# Antibody substitutions against a glyoxalase-like domain-containing protein

The target is a glyoxalase-like domain-containing protein from Bacteroidota: MSIPFEAGINIAIKIPKSKYEKTVAFHRDILKLAVEEKKIDNATVSRTHEVKFGNNIIWLDCVDNYTHSETWLQLTVPNVEEATQYLQLNGVEACDEIEELPENMHWITDSAGTVFNVQQTPS

The starting antibody Fv, numbered sequentially along each chain, is: VH: EVQLVQSGAEVKKPGESLKISCKGSGYTSTDGWIGWVRQMPGKGLEWMGDIDPSEGRTYYSEKFKVQVTISADKSISTAYLQWSSLKASDTAMYYCARDGGSYGLPGAYWGQGTLVTVSS VL: DIVMTQTPLSLSVTPGQPASISCRSSQSLPGRYVDSALHWYLQKPGQSPQLLIYEASKRAEGVPDRFSGSGSGTDFTLKISRVEAEDVGVYYCMQSVNVYDTFGQGTKVEIK

Predicted complex (target, then binder):
């Protein structure tokens, strides 16, 4: 049977440190979206802001050593272990080394390098 | 083992300056946020502010924003809470606390507290 | 600031009986990869606060399973299935949704 992958609500935009403040200001002051700084304790993301964006949440993540922004997406599944096995059978390996994650979720990429979080569907 | 060790109790007079410390050890990362929490005698916990030691950014409760200065020295894993001119109303227990884990395990680790007594 | 309101503020419990503490927030408390950025702390007499429950329902390491947390949105509950003498102290809820953490007023739990 197929794994029911659904879209998650979280969109992370990885933003070079040198562009971070202006990018936050664009969303908050020019677009006038609801922007709020959130706590983060992560080895590779130094700051984050939540942007309410319709039914989605955009996370503006401050990262080092990037030259351009990247957009990372999210998928939800009923069972992460089963989804991981299915992905492995289809040649898709987790790449969790790119950023530290909580337990029971993974990073994967498509052939173009687009990053997806795989998380269990929230209760 | 993660530990936060605070400087010892202080007895001060109004108008004096004070800087208390919170030294951490046992982390796998030195980039965890350190928060300061006040507890007045017989009262509850009040968040005063945090420091993100990776960039030295501070975030203060509006109540405490002009009353104290939070700083850190990442090279010795130490955060500080500082008053330029103490008042009797600053008499309280002061705790430091550190977040644990990624994406929000706040106040996972607490110091033993520093009692500050300000009386004439 | 997000306002955290605890009820009751004081609770007197017969040993072995259950206890329940409510925490209500002025707005919802979502975390990025967690259901709720709502946490519970116990401060035993003369001690530093200690983390009991994080992310609404997860027990911190070493916390007995008689402690449980539940809730979502704006309404959260800490339950102690059978109160023991060592559970005396003040219980605080706290939110960490943004960089401006806030505590509830505290609930003092006593043995009668």
């Amino acid at each position: 049977m197929s794994i029911p992958f659904e879209a998650g609500i979280n969109i992370a935009i990885k933003i070079p440190k040198s562009k971070y403040e202006k990018t936050v200001a664009f969303h908050r002051d020019i677009l006038k979206l609801a922007v709020e700084e959130k706590k983060i304790d992560n080895a590779t993301v130094s700051r984050t802001h939540e942007v309410k964006f319709g039914n989605n949440i955009i996370w503006l993540d401050c990262v080092d050593n990037y030259t351009h922004s990247e957009t990372w997406l999210q998928l939800t599944v009923p069972n992460v272990e089963e989804a991981t096995q299915y992905l492995q059978l289809n040649g898709v390996e987790a790449c969790d080394e790119i950023e530290e994650l909580p337990e029971n979720m993974h990073w994967i990429t498509d052939s173009a390098g687009t990053v997806f979080n795989v998380q269990q569907t929230p209760s | 083992e993660v530990q936060l060790v605070q400087s010892g109790a202080e007895v001060k007079k109004p108008g004096e300056s004070l800087k208390i410390s919170c030294k951490g050890s046992g982390y796998t990362s030195t980039d965890g946020w350190i928060g300061w929490v006040r507890q007045m005698p017989g009262k509850g916990l009040e968040w005063m502010g945090d420091i993100d030691p990776s960039e030295g950014r501070t975030y203060y409760s509006e109540k405490f924003k002009v009353q104290v200065t939070i700083s850190a020295d990442k090279s010795i894993s130490t955060a500080y809470l500082q008053w330029s001119s103490l008042k009797a109303s600053d008499t309280a227990m002061y705790y430091c606390a550190r977040d644990g884990g990624s994406y929000g395990l706040p106040g996972a680790y607490w110091g033993q507290g520093t009692l500050v007594t300000v009386s004439s | 600031d997000i306002v955290m309101t605890q009820t009751p503020l004081s609770l007197s419990v017969t040993p072995g009986q259950p206890a329940s503490i409510s925490c209500r927030s002025s707005q919802s408390l979502p975390g990025r990869y967690v259901d709720s950025a709502l946490h519970w702390y116990l401060q035993k007499p003369g001690q530093s606060p200690q983390l009991l429950i994080y992310e609404a329902s997860k027990r911190a390491e070493g916390v007995p399973d008689r402690f449980s947390g539940s809730g979502s949105g704006t309404d959260f509950t800490l339950k102690i299935s059978r109160v023991e003498a060592e559970d005396v102290g003040v219980y605080y809820c706290m939110q960490s949704v943004n960089v401006y953490d806030t505590f509830g007023q505290g609930t003092k739990v006593e043995i009668k």

All structures and binding outcomes here are computational estimates, and none has been measured.

## CDR-L1 and the heavy-chain loops

The first candidate has aspartate in place of VH Glu55, tyrosine in place of VH Ser102 and threonine in place of VL Arg32. If these substitutions go ahead, the starting design, our parent for comparison, is predicted to remain by far the better binder.

In the parent, VH Glu55 forms a salt bridge with target Lys17, and VH Ser102 hydrogen-bonds to target Glu100. VL Arg32 pairs with the target's Asp61, hydrogen-bonds to its Thr48 and lies against its Trp59. Shorter side chains may fall short of these partners, but the candidate cannot be placed reliably, so the cause is uncertain.

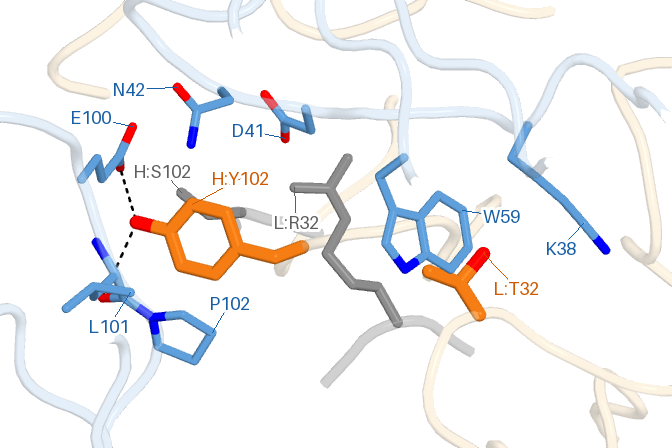
Threonine in place of VL Arg32 and tyrosine in place of VH Ser102, with old side chains gray, new ones orange and target residues, including Trp59 and Glu100, blue. Dashes in these pictures mark polar contacts in a single prediction; the text goes by what most predictions agree on, which may be fewer bonds.

Next comes phenylalanine in place of VL Tyr33, and the prediction is better binding. The tyrosine rests against target Met105 and Trp107. Without the hydroxyl, the ring meets target Leu101, Pro102 and Met105, and the residue's backbone hydrogen-bonds to target Gln119, although VL Arg32 loses its bond to target Thr48. A less polar ring plausibly suits this hydrophobic patch. This candidate becomes the parent.

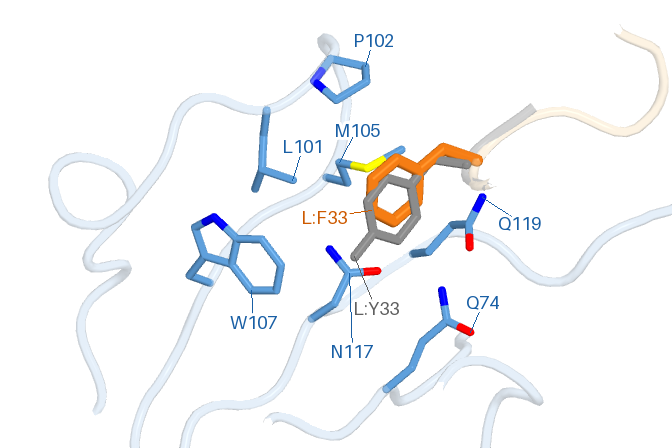
Phenylalanine in place of VL Tyr33, beside target Leu101, Pro102, Met105, Trp107 and Gln119.

With isoleucine in place of VH Ser102 and lysine in place of VH Tyr103, predicted affinity decreases. The serine's hydrogen bond to target Glu100 goes, and isoleucine only grazes target Asp41. The tyrosine covers the target's Ile40 and Pro102 and bonds to its Glu99, whereas lysine merely leans on its Glu100. The salt bridge from VH Asp50 to target Lys39 also disappears. Positive charge near an acidic loop apparently cannot repay these losses, and the parent stays.

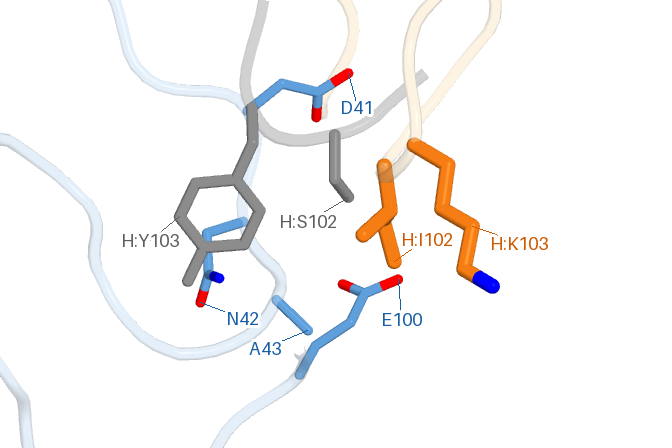
Isoleucine in place of VH Ser102 and lysine in place of VH Tyr103 near target Asp41 and Glu100, with the parent laid onto the new pose.

A candidate with aspartate in place of VL Phe33 and threonine in place of VL Val99 should bind far less tightly than the parent. The model finds no dependable placement for it. Threonine is close in size to the valine that rests on target Glu37 and Lys38, so the likelier culprit is the charge facing the hydrophobic patch. Neither substitution is kept.

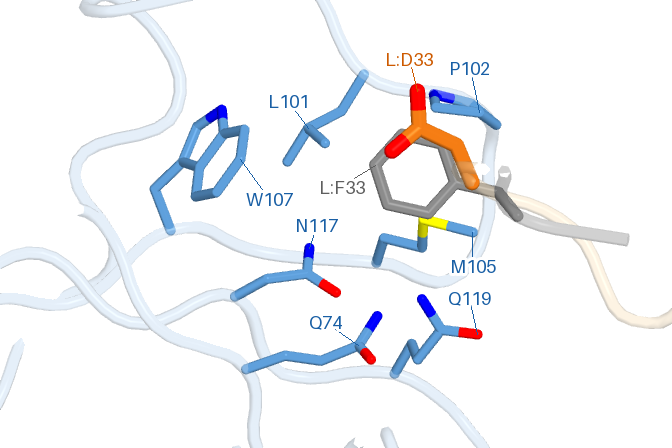
Aspartate in place of VL Phe33, with target Leu101, Pro102, Met105 and Trp107.

The next candidate combines arginine in place of VH Gly32, leucine in place of VH Tyr103 and tyrosine in place of VL Arg32. Its modelled binding is likely about equal to that of the parent, which is retained.

Where glycine hardly reaches the target, VH Arg32 forms salt bridges with target Asp41 and Glu100. VH Leu103 meets target Leu101 and Pro102, giving up the tyrosine's bond to target Glu99. VL Tyr32 keeps contact with target Trp59 and hydrogen-bonds to target Lys14 and Asp61, replacing both a like-charge encounter and a salt bridge. Meanwhile VL Phe33 leaves target Leu101 and Pro102 for other neighbours, and VH Arg57 loses its salt bridge with target Glu21. Gains and losses seem to cancel.

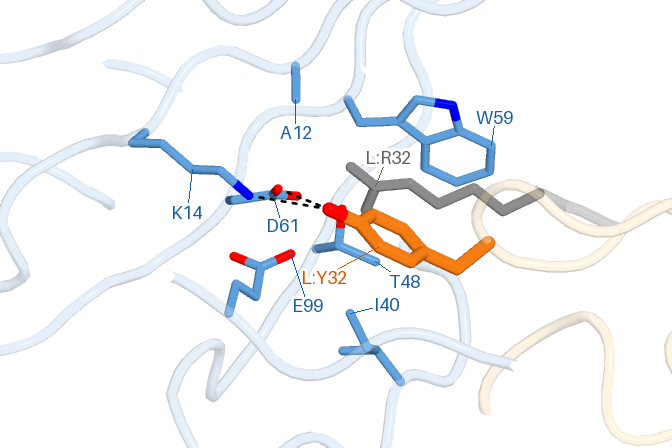
Tyrosine in place of VL Arg32, among target Lys14, Ile40, Thr48, Trp59 and Asp61.

## CDR-H3 and the light-chain loops

With serine in place of VH Pro106, tyrosine in place of VL Phe33 and arginine in place of VL Asn98, predicted binding strength shrinks, and the parent stands. The proline has no stable target contact, while the asparagine hydrogen-bonds to target Glu36 and lies against target Lys38. Restoring tyrosine undoes an earlier gain, but without a trustworthy complex the share of each substitution is unknown.

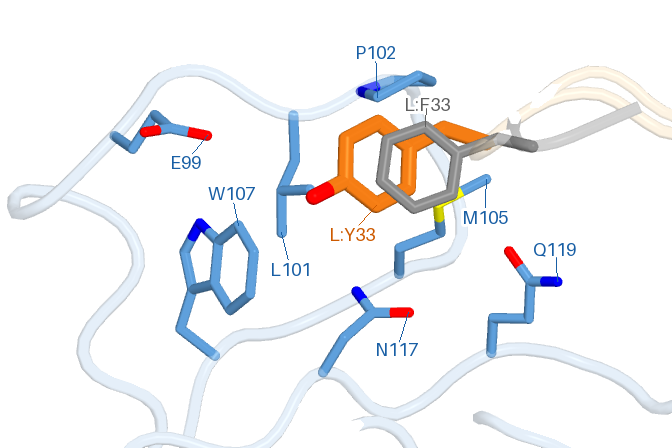
Tyrosine in place of VL Phe33, with target Leu101, Pro102, Met105 and Gln119.

If glycine goes in place of VH Ser102 and serine in place of VL Arg32, the parent is expected to remain much the better binder. Again no reliable complex emerges. Serine, like threonine earlier, may be too small to cover target Trp59 and reach target Asp61, as arginine and tyrosine do. Both of those losing candidates also alter VH Ser102, however, so this remains an inference.

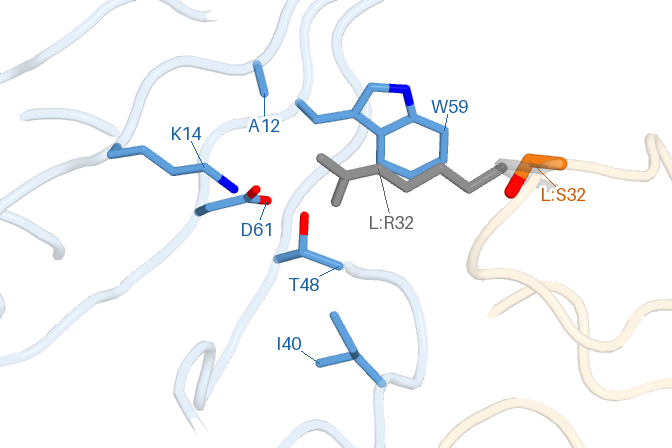
Serine in place of VL Arg32, with target Lys14, Thr48, Trp59 and Asp61.

For asparagine in place of VH Ser102, glutamine in place of VL Phe33 and tyrosine in place of VL Asp101, the computed verdict is far worse binding. The new contacts cannot be assigned with confidence. Chemically, the candidate removes the ring from the hydrophobic patch and an acid that pairs with target Lys39, besides changing the partner of target Glu100. Any of these could matter, and the parent is unchanged.

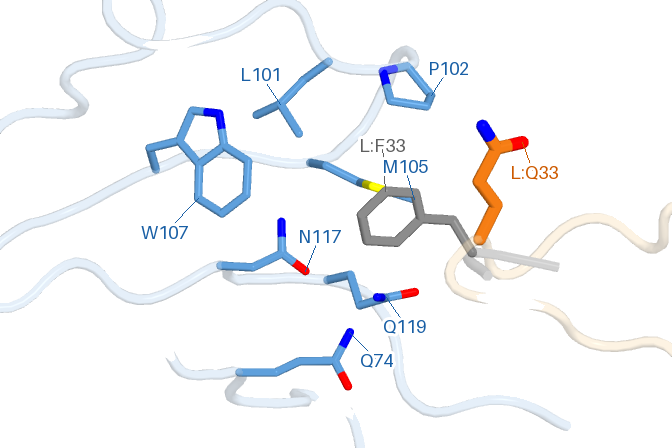
Glutamine in place of VL Phe33, with target Leu101, Pro102, Met105 and Gln119.

## Around CDR-H1 and CDR-H2

With tyrosine in place of VH Trp33, predicted affinity is roughly maintained. Both rings lie against target Lys39, but only tryptophan hydrogen-bonds to the backbone of target Ile40. This single substitution suggests that the bond is dispensable while an aromatic ring remains. The parent keeps tryptophan.

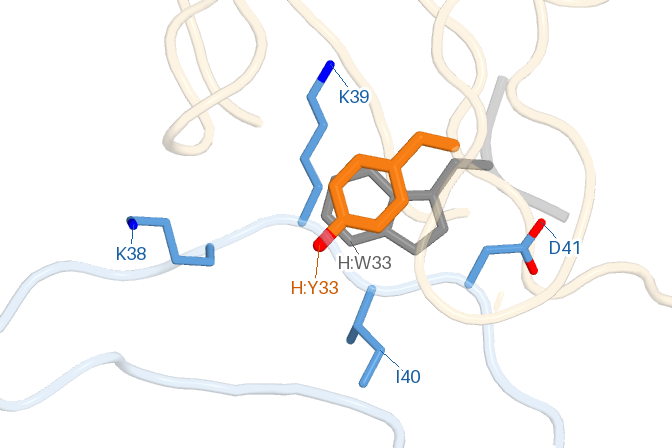
Tyrosine in place of VH Trp33, beside target Lys39 and Ile40.

A candidate with aspartate in place of VH Arg57 and arginine in place of VH Ser102 should bind much more weakly than the parent. VH Arg57 sits against the like-charged target Arg47, which makes an acid look attractive, but it also forms a salt bridge with target Glu21. Reversing the charge would forfeit that bridge, and arginine may crowd the serine's site. No reliable model separates these explanations, and both substitutions are dropped.

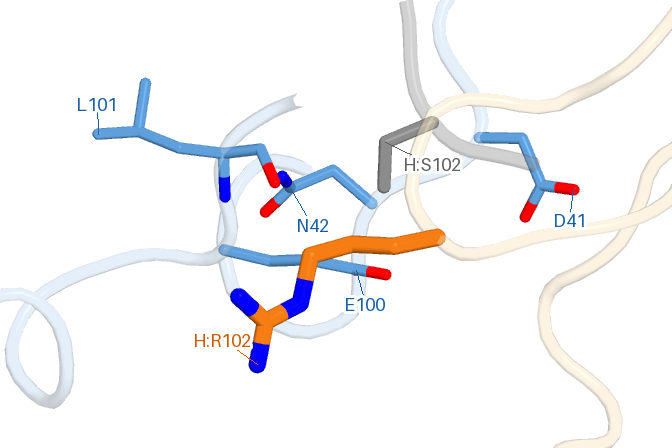
Arginine in place of VH Ser102 near target Asp41 and Glu100, with the candidate laid onto the parent's pose.

With threonine in place of VH Asp31 and lysine in place of VH Asp52, modelled binding is likely better than the parent's. The two aspartates make only glancing contact, with target Asp41 and Ser46 respectively. Threonine hydrogen-bonds to target Asp41 and the backbone of target Asn42, while lysine reaches the backbones of target Ile40 and Ser46. Hydrogen-bond donors probably suit this acidic loop better than more acids do, though neither substitution is tested alone. Both enter the new parent.

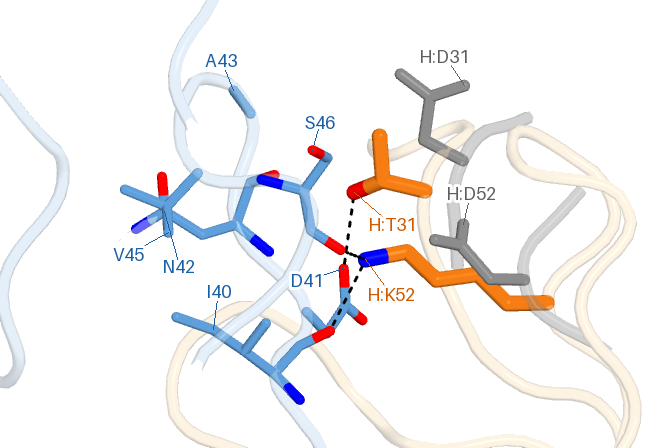
Threonine in place of VH Asp31 and lysine in place of VH Asp52, along target Ile40, Asp41, Asn42 and Ser46.

## Around target Lys38 and Lys39

With phenylalanine in place of VH Tyr59, leucine in place of VH Gly101 and aspartate in place of VL Val99, predicted binding strength persists at about the same level. Phenylalanine trades a hydrogen bond to target Glu37 for broader packing along target Glu37, Lys38 and Lys39. Aspartate loses the valine's contact with target Glu37 but bonds to the backbone of target Lys39. Leucine, like glycine, scarcely meets the target. Other polar contacts come and go, and the parent is kept.

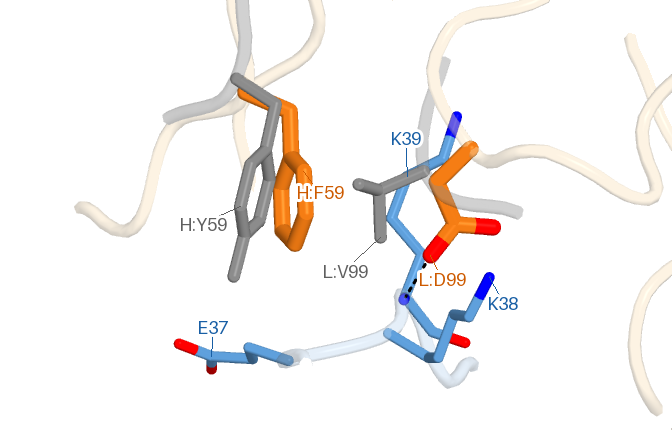
Aspartate in place of VL Val99 and phenylalanine in place of VH Tyr59 near target Glu37, Lys38 and Lys39, with the parent laid onto the new pose.

If leucine goes in place of VH Gly107, methionine in place of VL Gly31 and asparagine in place of VL Val97, the parent is predicted to be outperformed by a wide margin. All three are carried forward.

Asparagine keeps the valine's backbone hydrogen bond to target Lys38 and adds another through its side chain. Neither glycine has a stable target contact; methionine just brushes target Lys38 and Lys39, and leucine gains no lasting partner. VH Tyr59 now rests on target Lys39, yet the bonds from VH Glu55, VH Ser102 and VL Asn98 to the target disappear. The contacts alone do not explain so large a gain. Replacing two glycines might stiffen the loops, but that is conjecture.

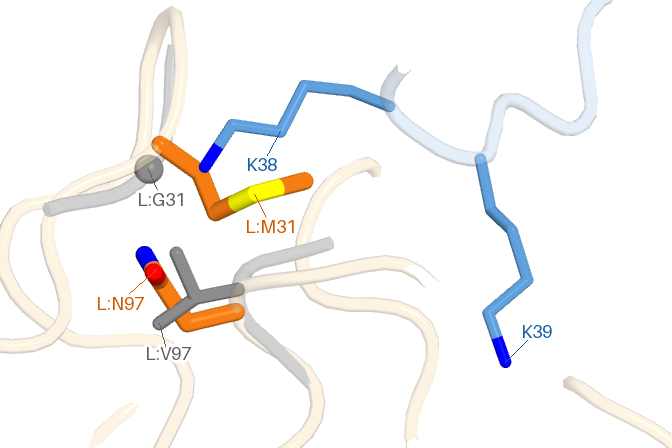
Asparagine in place of VL Val97 and methionine in place of VL Gly31, beside target Lys38 and Lys39.

For serine in place of VH Lys52 and aspartate in place of VH Leu105, the prediction is far worse binding. Serine loses the lysine's bonds to the backbones of target Ile40 and Ser46. Leucine nestles against target Lys39 and Ile40, whereas aspartate hardly reaches that lysine despite its opposite charge. Lost reach and lost nonpolar packing may both contribute, and the parent stays.

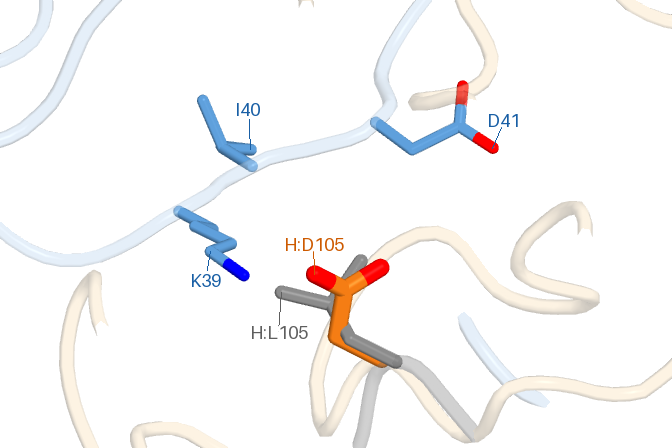
Aspartate in place of VH Leu105, with target Lys39, Ile40 and Asp41.

## The whole interface

The best design carries VH Thr31, Lys52 and Leu107 with VL Met31, Phe33 and Asn97. Its interface is confidently modelled, and it is predicted to bind far better than the start: VH: EVQLVQSGAEVKKPGESLKISCKGSGYTSTTGWIGWVRQMPGKGLEWMGDIKPSEGRTYYSEKFKVQVTISADKSISTAYLQWSSLKASDTAMYYCARDGGSYGLPLAYWGQGTLVTVSS VL: DIVMTQTPLSLSVTPGQPASISCRSSQSLPMRFVDSALHWYLQKPGQSPQLLIYEASKRAEGVPDRFSGSGSGTDFTLKISRVEAEDVGVYYCMQSNNVYDTFGQGTKVEIK

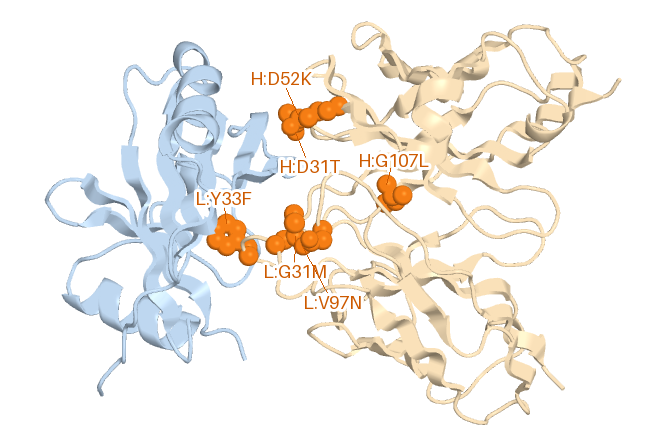
The final complex, with the target pale blue, the binder pale orange and side chains that differ from the start as orange spheres.

The predictions favor a binder that surrounds the target's stretch from Glu37 to Ser46. Target Lys39 takes two acids, VH Asp50 and VL Asp101, along with an aromatic ring at VH 33 and a nonpolar side chain at VH 105. Nearby, the favored designs offer hydrogen bonds from a small neutral residue at VH 31, a long donor at VH 52 and an amide at VL 97, although each arrives with other substitutions.

In CDR-L1, the clearest preference is for phenylalanine at VL 33, facing target Leu101, Pro102 and Met105. VL 32 appears to need a large side chain with a polar tip that spans target Trp59 and Asp61.

The predictions disfavor candidates that make VL 33 polar, shorten VL 32 or VH 52, put an acid at VH 57 or VH 105, or remove the acid at VL 101. Every candidate that replaces VH Ser102 also fares worse, although the best design does without its hydrogen bond. Most of these warnings rest on combined substitutions, so they mark risks more than individual causes.